# Mutating a minibinder against an Arm DNA-binding domain-containing protein

The target is an Arm DNA-binding domain-containing protein from Ligilactobacillus salivarius.

Target sequence: MATFRKYKTKKGMLWRYQILVGTDTVTGKRKYKTKGGFYTKKETKLAADEVEKKINNPNFLDNENITFGEVYERWIANYKLTVKESSFYIIEIQYKSKILPILGNKKINQITTIECQDLINYWYSIPLKNYKVIFNLVTRIFKYAKQLNSSK

Starting binder: SYYNLSDKELEKEVAKLNKKVKKEAKKKGIKEESLKFGKEEVKEIIKEFGSLTEAIKSLLDLYEVAKELGEEEKARAIFEAVKALVYQLAKEKQ

In silico complex, binder last:
Amino acid sequence: MATFRKYKTKKGMLWRYQILVGTDTVTGKRKYKTKGGFYTKKETKLAADEVEKKINNPNFLDNENITFGEVYERWIANYKLTVKESSFYIIEIQYKSKILPILGNKKINQITTIECQDLINYWYSIPLKNYKVIFNLVTRIFKYAKQLNSSK
Amino acid sequence: SYYNLSDKELEKEVAKLNKKVKKEAKKKGIKEESLKFGKEEVKEIIKEFGSLTEAIKSLLDLYEVAKELGEEEKARAIFEAVKALVYQLAKEKQ
């Protein structure tokens, strides 16, 4: 799964790894993670093994291809542990009934500010009287996705 | 839909639903020991939905969604929240 290569720098020979992390099912393009700057092959392999362990974790998130619904599933699993069961069900049903049918299959990095504004305007117009509550739940998922990126 | 109901109409509708829920629970042998809502939880729900009456209306809609999805345990939990909020509404009238 990982490949290891030496490369030359001004300060001598270094090592890098390349790991296949996924394939875009629409385009067929392979996605790789590459990291270099290692002084030995052994050090490089240890670093690559840690990345492979994360990739093989069922909770691993690929930020380029992850959908809103996949981020939600990870967020809701954590949220369940922090609240009482009844509060959890109230939040869960709102996502399942109002949010996931619209946003769940969209790649989270491709949901634009304009699309979010259009959605707010739509909810207001039908009308969905609690649209502010629903939008706050949407922003929780975006905040969580941002937190996952910043924790690296 | 519950959007146009007055506070009095909401209380009456919830009382009618409560009778139906109790009858169904008795028929199925389900004991109501369940998910209780404390003052802090009620306060958080009211804050989230903007007002007591808006919270009741929104939770009733969610209760019906849960019932249609066949999520009986979740529907019961949501209805307990509805009952707690209606109790608070009745208390504020005094």

All structures and binding outcomes here are computed predictions, and none has been measured.

## F37L

F37L — predicted call: worse. In the parent sequence, F37 sits in a binder loop and rests against the target's S86. With leucine there, the model cannot place the binder reliably. Leucine keeps the hydrophobic character but has a different shape, though the contacts don't show why that matters. F37 stays.

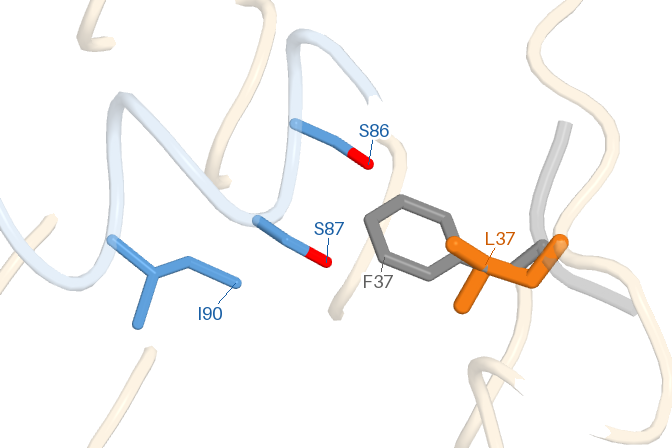
F37L near the target's S86, S87 and I90, with the old side chain in gray, the new one in orange and target residues in blue. Throughout, dashed lines are the polar contacts of just the one model drawn; the text follows the consensus of the predictions, so the two can differ.

## L62Y

What L62Y does to predicted binding is weaken it. L62, on the binder's helix 3, lies against I93 and Q94 of a target helix. The tyrosine variant has no dependable docked position. A rigid ring with a polar hydroxyl may fit poorly where leucine meets that helix, and the mutation is dropped.

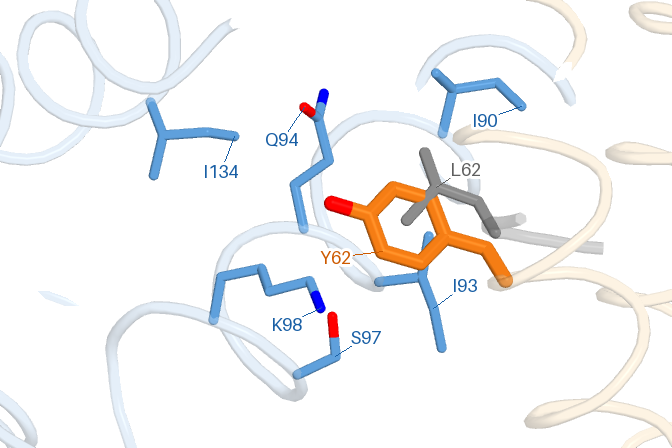
L62Y with the target's I90, I93, Q94, S97, K98 and I134.

## L62F

In this model, L62F appears to leave the binder worse at binding the target. Phenylalanine is tyrosine without the hydroxyl, yet leucine's fit against the target's I93 and Q94 again gives way to an uncertain complex. That points to size or shape as the problem, more than polarity alone. L62 stays.

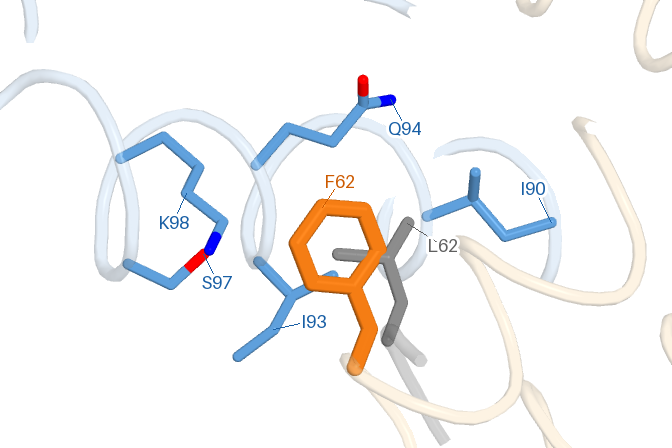
L62F with the target's I90, I93, Q94, S97 and K98.

## L69M

L69M — predicted call: far better. L69, further along binder helix 3, only grazes the target's I93. Methionine settles against both I93 and K96. It is longer, unbranched and flexible, which probably lets it reach nonpolar surface that leucine misses, including the hydrocarbon stretch of the lysine. L69M joins the parent sequence.

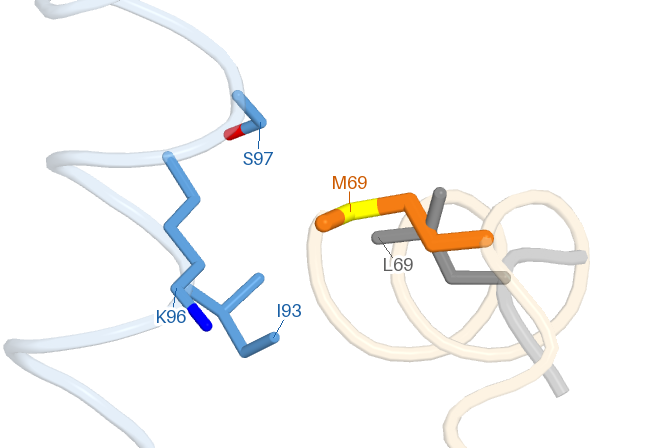
L69M with the target's I93, K96 and S97.

## A66Y

What A66Y does to modelled binding is weaken it sharply. A66, also on binder helix 3, touches the target's I93, and with tyrosine the docking becomes unreliable. When a lone methyl group already reaches the target, there is probably little room for a ring. Alanine is kept.

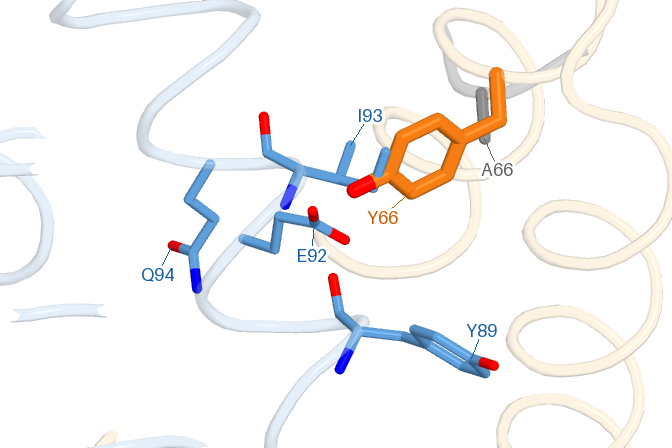
A66Y laid onto the parent's pose, with the target's Y89, E92, I93 and Q94.

## L62A

In this model, L62A appears to leave the binder much worse at binding the target. In the current parent, L62 spans the target's I90, I93 and Q94. Cutting it back to alanine leaves no trustworthy pose, plausibly because too little side chain remains to fill that space. With both larger and smaller residues faring poorly, the position seems to need a close fit, and leucine stays.

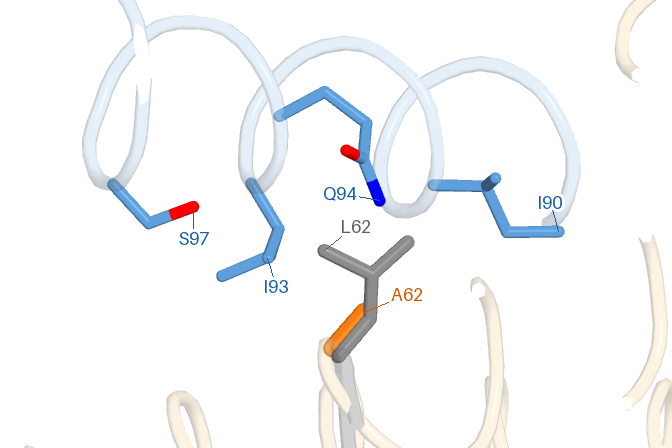
L62A with the target's I90, I93, Q94 and S97.

## E48M

E48M — predicted call: better. On binder helix 2, E48 lies against the target's V133, whereas methionine turns to I91. The binder's F49 also picks up the target's I90, while its I78 loses I93. The likely benefit is that an uncharged, greasy side chain suits these hydrophobic neighbors better than a carboxylate does. E48M is carried forward alongside L69M.

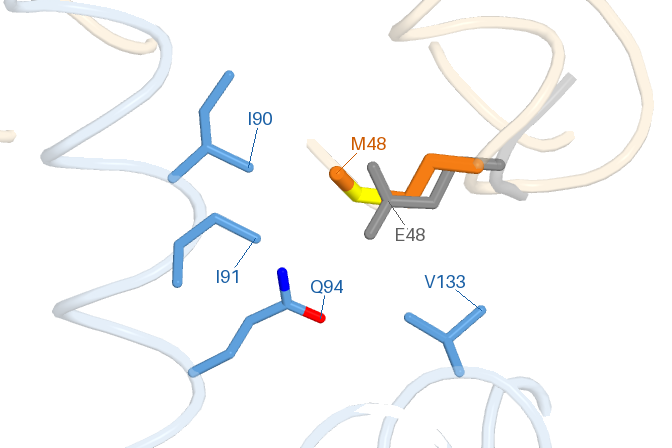
E48M with the target's I90, I91, Q94 and V133.

## I46V

What I46V does to predicted binding is leave it about as is. Position 46 is on binder helix 2, but neither isoleucine nor valine makes a lasting contact with the target. Losing one carbon there seems to matter little, and the parent sequence keeps I46.

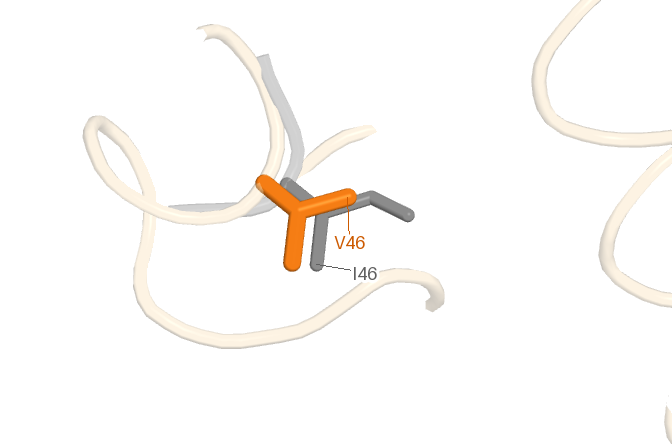
I46V, with no target residue close enough to be drawn.

## V65I

In this model, V65I appears to leave the binder no better or worse at binding the target. V65, on binder helix 3, brushes the target's I93 and S97. Isoleucine extends that light touch to K98, but the binder's L62 loses contact with I90 and I93. The extra carbon may simply rearrange the packing without improving it, so V65 remains.

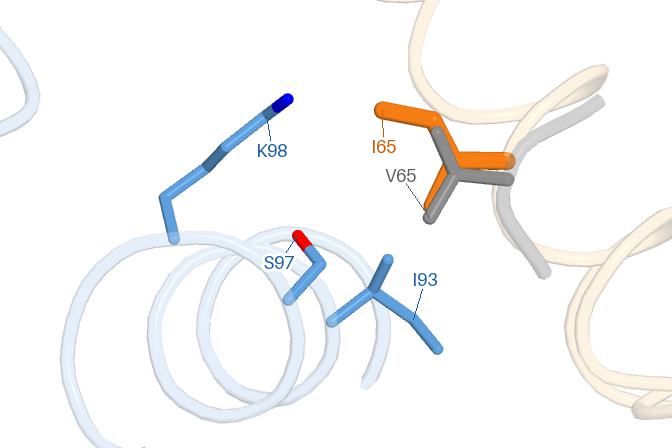
V65I with the target's I93, S97 and K98.

## L62F/V65M

L62F/V65M — predicted call: far worse. In the parent, these helix 3 neighbors both meet the target's I93, L62 firmly and V65 lightly. Enlarging both leaves the binder's placement unresolved. L62F was already unfavorable alone in an earlier parent, so it is a reasonable suspect, but the part played by V65M can't be separated out. Neither is kept.

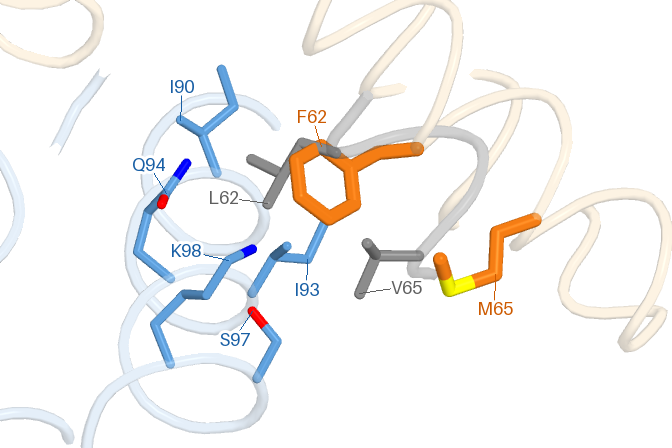
L62F/V65M with the target's I90, I93, Q94, S97 and K98.

## E41D/L62Q

What E41D/L62Q does to computed binding is weaken it greatly. On binder helix 2, E41 both leans on the target's K84 and forms a salt bridge with it. The shorter aspartate keeps only the salt bridge. Q62 holds on to the target's I93 but gives up I90 and Q94.

The binder also shifts: its I45 gains I90 and its F49 gains Q94, while A66 and M69 both come away from I93. A polar amide in leucine's hydrophobic site could explain the disruption, although either mutation may contribute. The parent is unchanged.

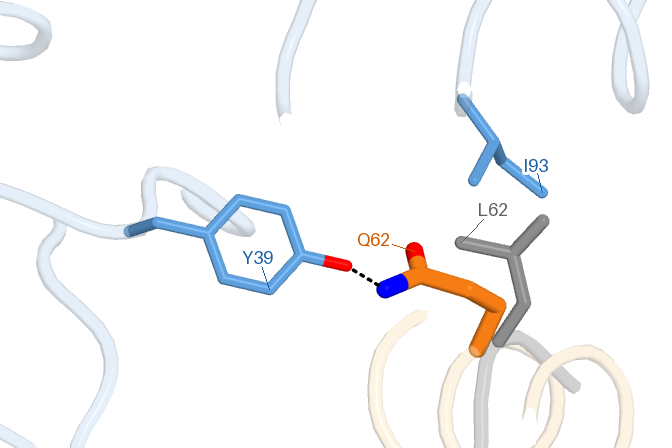
L62Q with the target's Y39 and I93, the old binder laid onto the new pose.

## I45Y/V65Q

In this model, I45Y/V65Q appears to leave the binder much worse at binding the target. Both original residues make only glancing contacts: I45 on binder helix 2 with the target's I90, and V65 with I93 and S97. The variant cannot be docked with confidence. Crowding by tyrosine and added polarity from glutamine are both possible causes, so a light contact shouldn't be assumed to offer spare room. Both mutations are dropped.

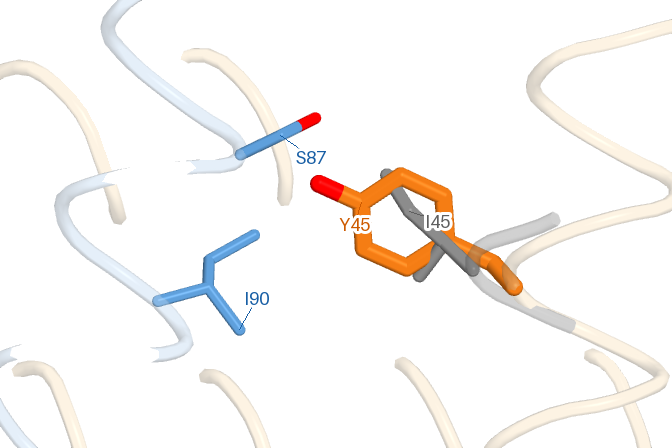
I45Y laid onto the parent's pose, with the target's S87 and I90.

## F37Y/E41L

F37Y/E41L — predicted call: worse. Y37 loses the contact that phenylalanine makes with the target's S86. L41 cannot form a salt bridge with K84 and only skims S86 and S87.

Elsewhere, the binder's I45 gains the target's I90 and its D61 pairs with K98, but L62 loses I90 and I93, and A77 loses S86. Leucine may be a poor match for this polar patch, though the variant doesn't isolate either mutation. Neither is carried forward.

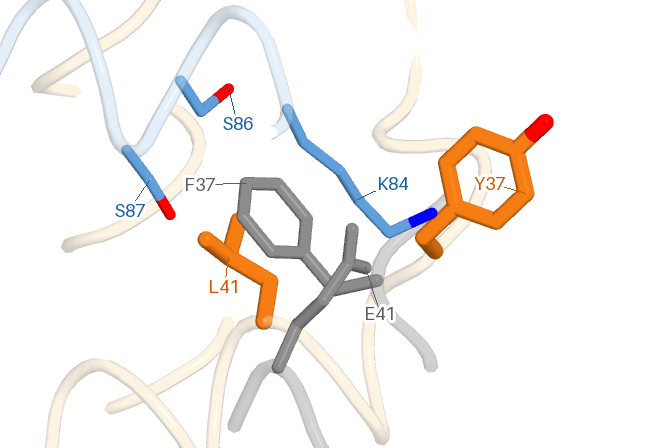
F37Y/E41L with the target's K84, S86 and S87.

## Y3R/A77H

What Y3R/A77H does to predicted binding is leave it essentially as is. In the binder's N-terminal loop, arginine lies against the target's K129 just as tyrosine does. On binder helix 4, H77 keeps alanine's contacts with S86 and Y89, and also reaches the target's E85 and hydrogen bonds to it. The binder's I45 gains I90 as well.

The added contacts bring no net gain. Placing arginine beside a lysine might offset them, but the contacts don't settle that. The parent sequence stands.

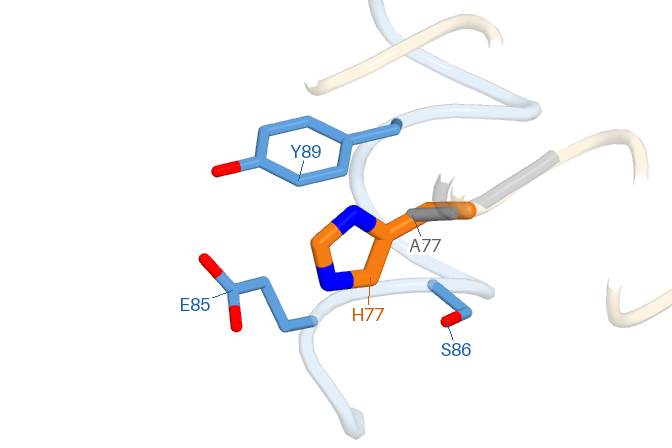
A77H with the target's E85, S86 and Y89.

## F37I/E80R

In this model, F37I/E80R appears to leave the binder better at binding the target. I37 has only a faint contact with the target's S86. On binder helix 4, E80 has no stable partner, while R80 forms a salt bridge with the target's E85. The binder's E41 trades its salt bridge with K84 for close contact with S87, including hydrogen bonds to its side chain and backbone. Binder residue A77 loses its packing against S86.

The charge reversal is an appealing explanation, since the binder's E73 already puts a negative charge near E85. Still, neither mutation is tested alone, so the credit belongs to the pair, and both are kept. The result also shows that position 37 need not be aromatic in this background.

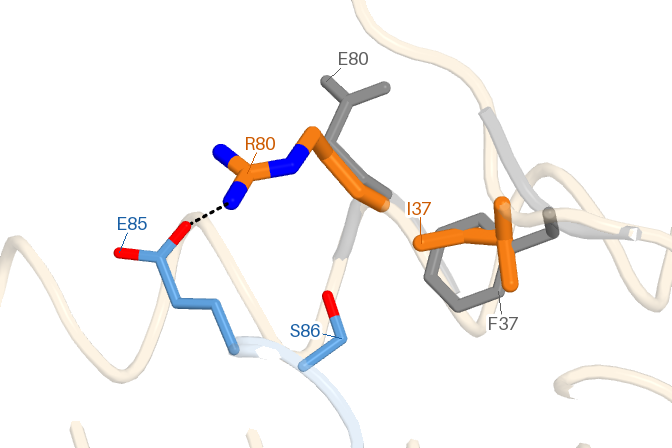
F37I/E80R with the target's E85 and S86.

## S58L/K74F

S58L/K74F — predicted call: far worse. S58, on binder helix 3, just reaches the target's N130. K74, on helix 4, lies along Y89 and I93 and forms a salt bridge with E92, despite the like charge of the target's K96 nearby. The variant yields no reliable complex. Phenylalanine cannot replace the salt bridge and leucine may crowd position 58, but their effects can't be told apart. Neither is kept.

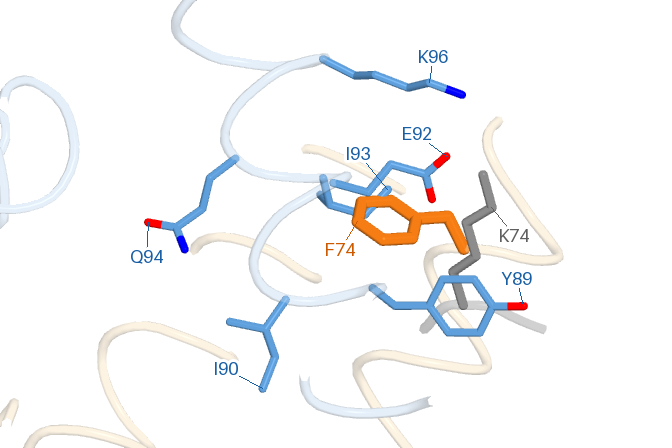
K74F laid onto the parent's pose, with the target's Y89, I90, E92, I93, Q94 and K96.

## What the target wants from a binder

The best design overall is E48M/L69M/F37I/E80R. It is predicted to bind far better than the starting binder, and its interface is modelled with confidence.

Final binder: SYYNLSDKELEKEVAKLNKKVKKEAKKKGIKEESLKIGKEEVKEIIKMFGSLTEAIKSLLDLYEVAKEMGEEEKARAIFRAVKALVYQLAKEKQ

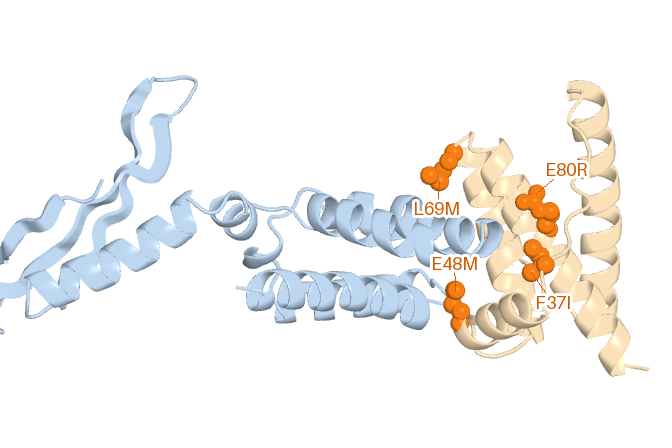
The whole final complex, with the target in pale blue, the binder in pale orange and side chains that differ from the start as orange spheres.

The predictions favor well-fitted hydrophobic cover for the target's Y89, I90, I91 and I93. The binder's I45, M48, F49, L59, L62 and I78 gather around I90, while L62, A66, M69 and I78 cover I93. Methionine at 48 and at 69 each helps as a single mutation, with M69 giving the larger gain. Position 62 does best as leucine, and 66 does better as alanine than as tyrosine.

Around that patch, the favored design uses polar partners: the binder's E41 for the target's S87, K74 for E92 and R80 for E85. Support for these is less direct, because each position was only changed together with another.

The predictions argue against aromatic rings at binder positions 62 and 66, and against shrinking L62. Paired mutations that put glutamine at 62 or 65, or remove the charge at 41 or 74, also fare poorly. Conservative swaps at 46 and 65 make little difference.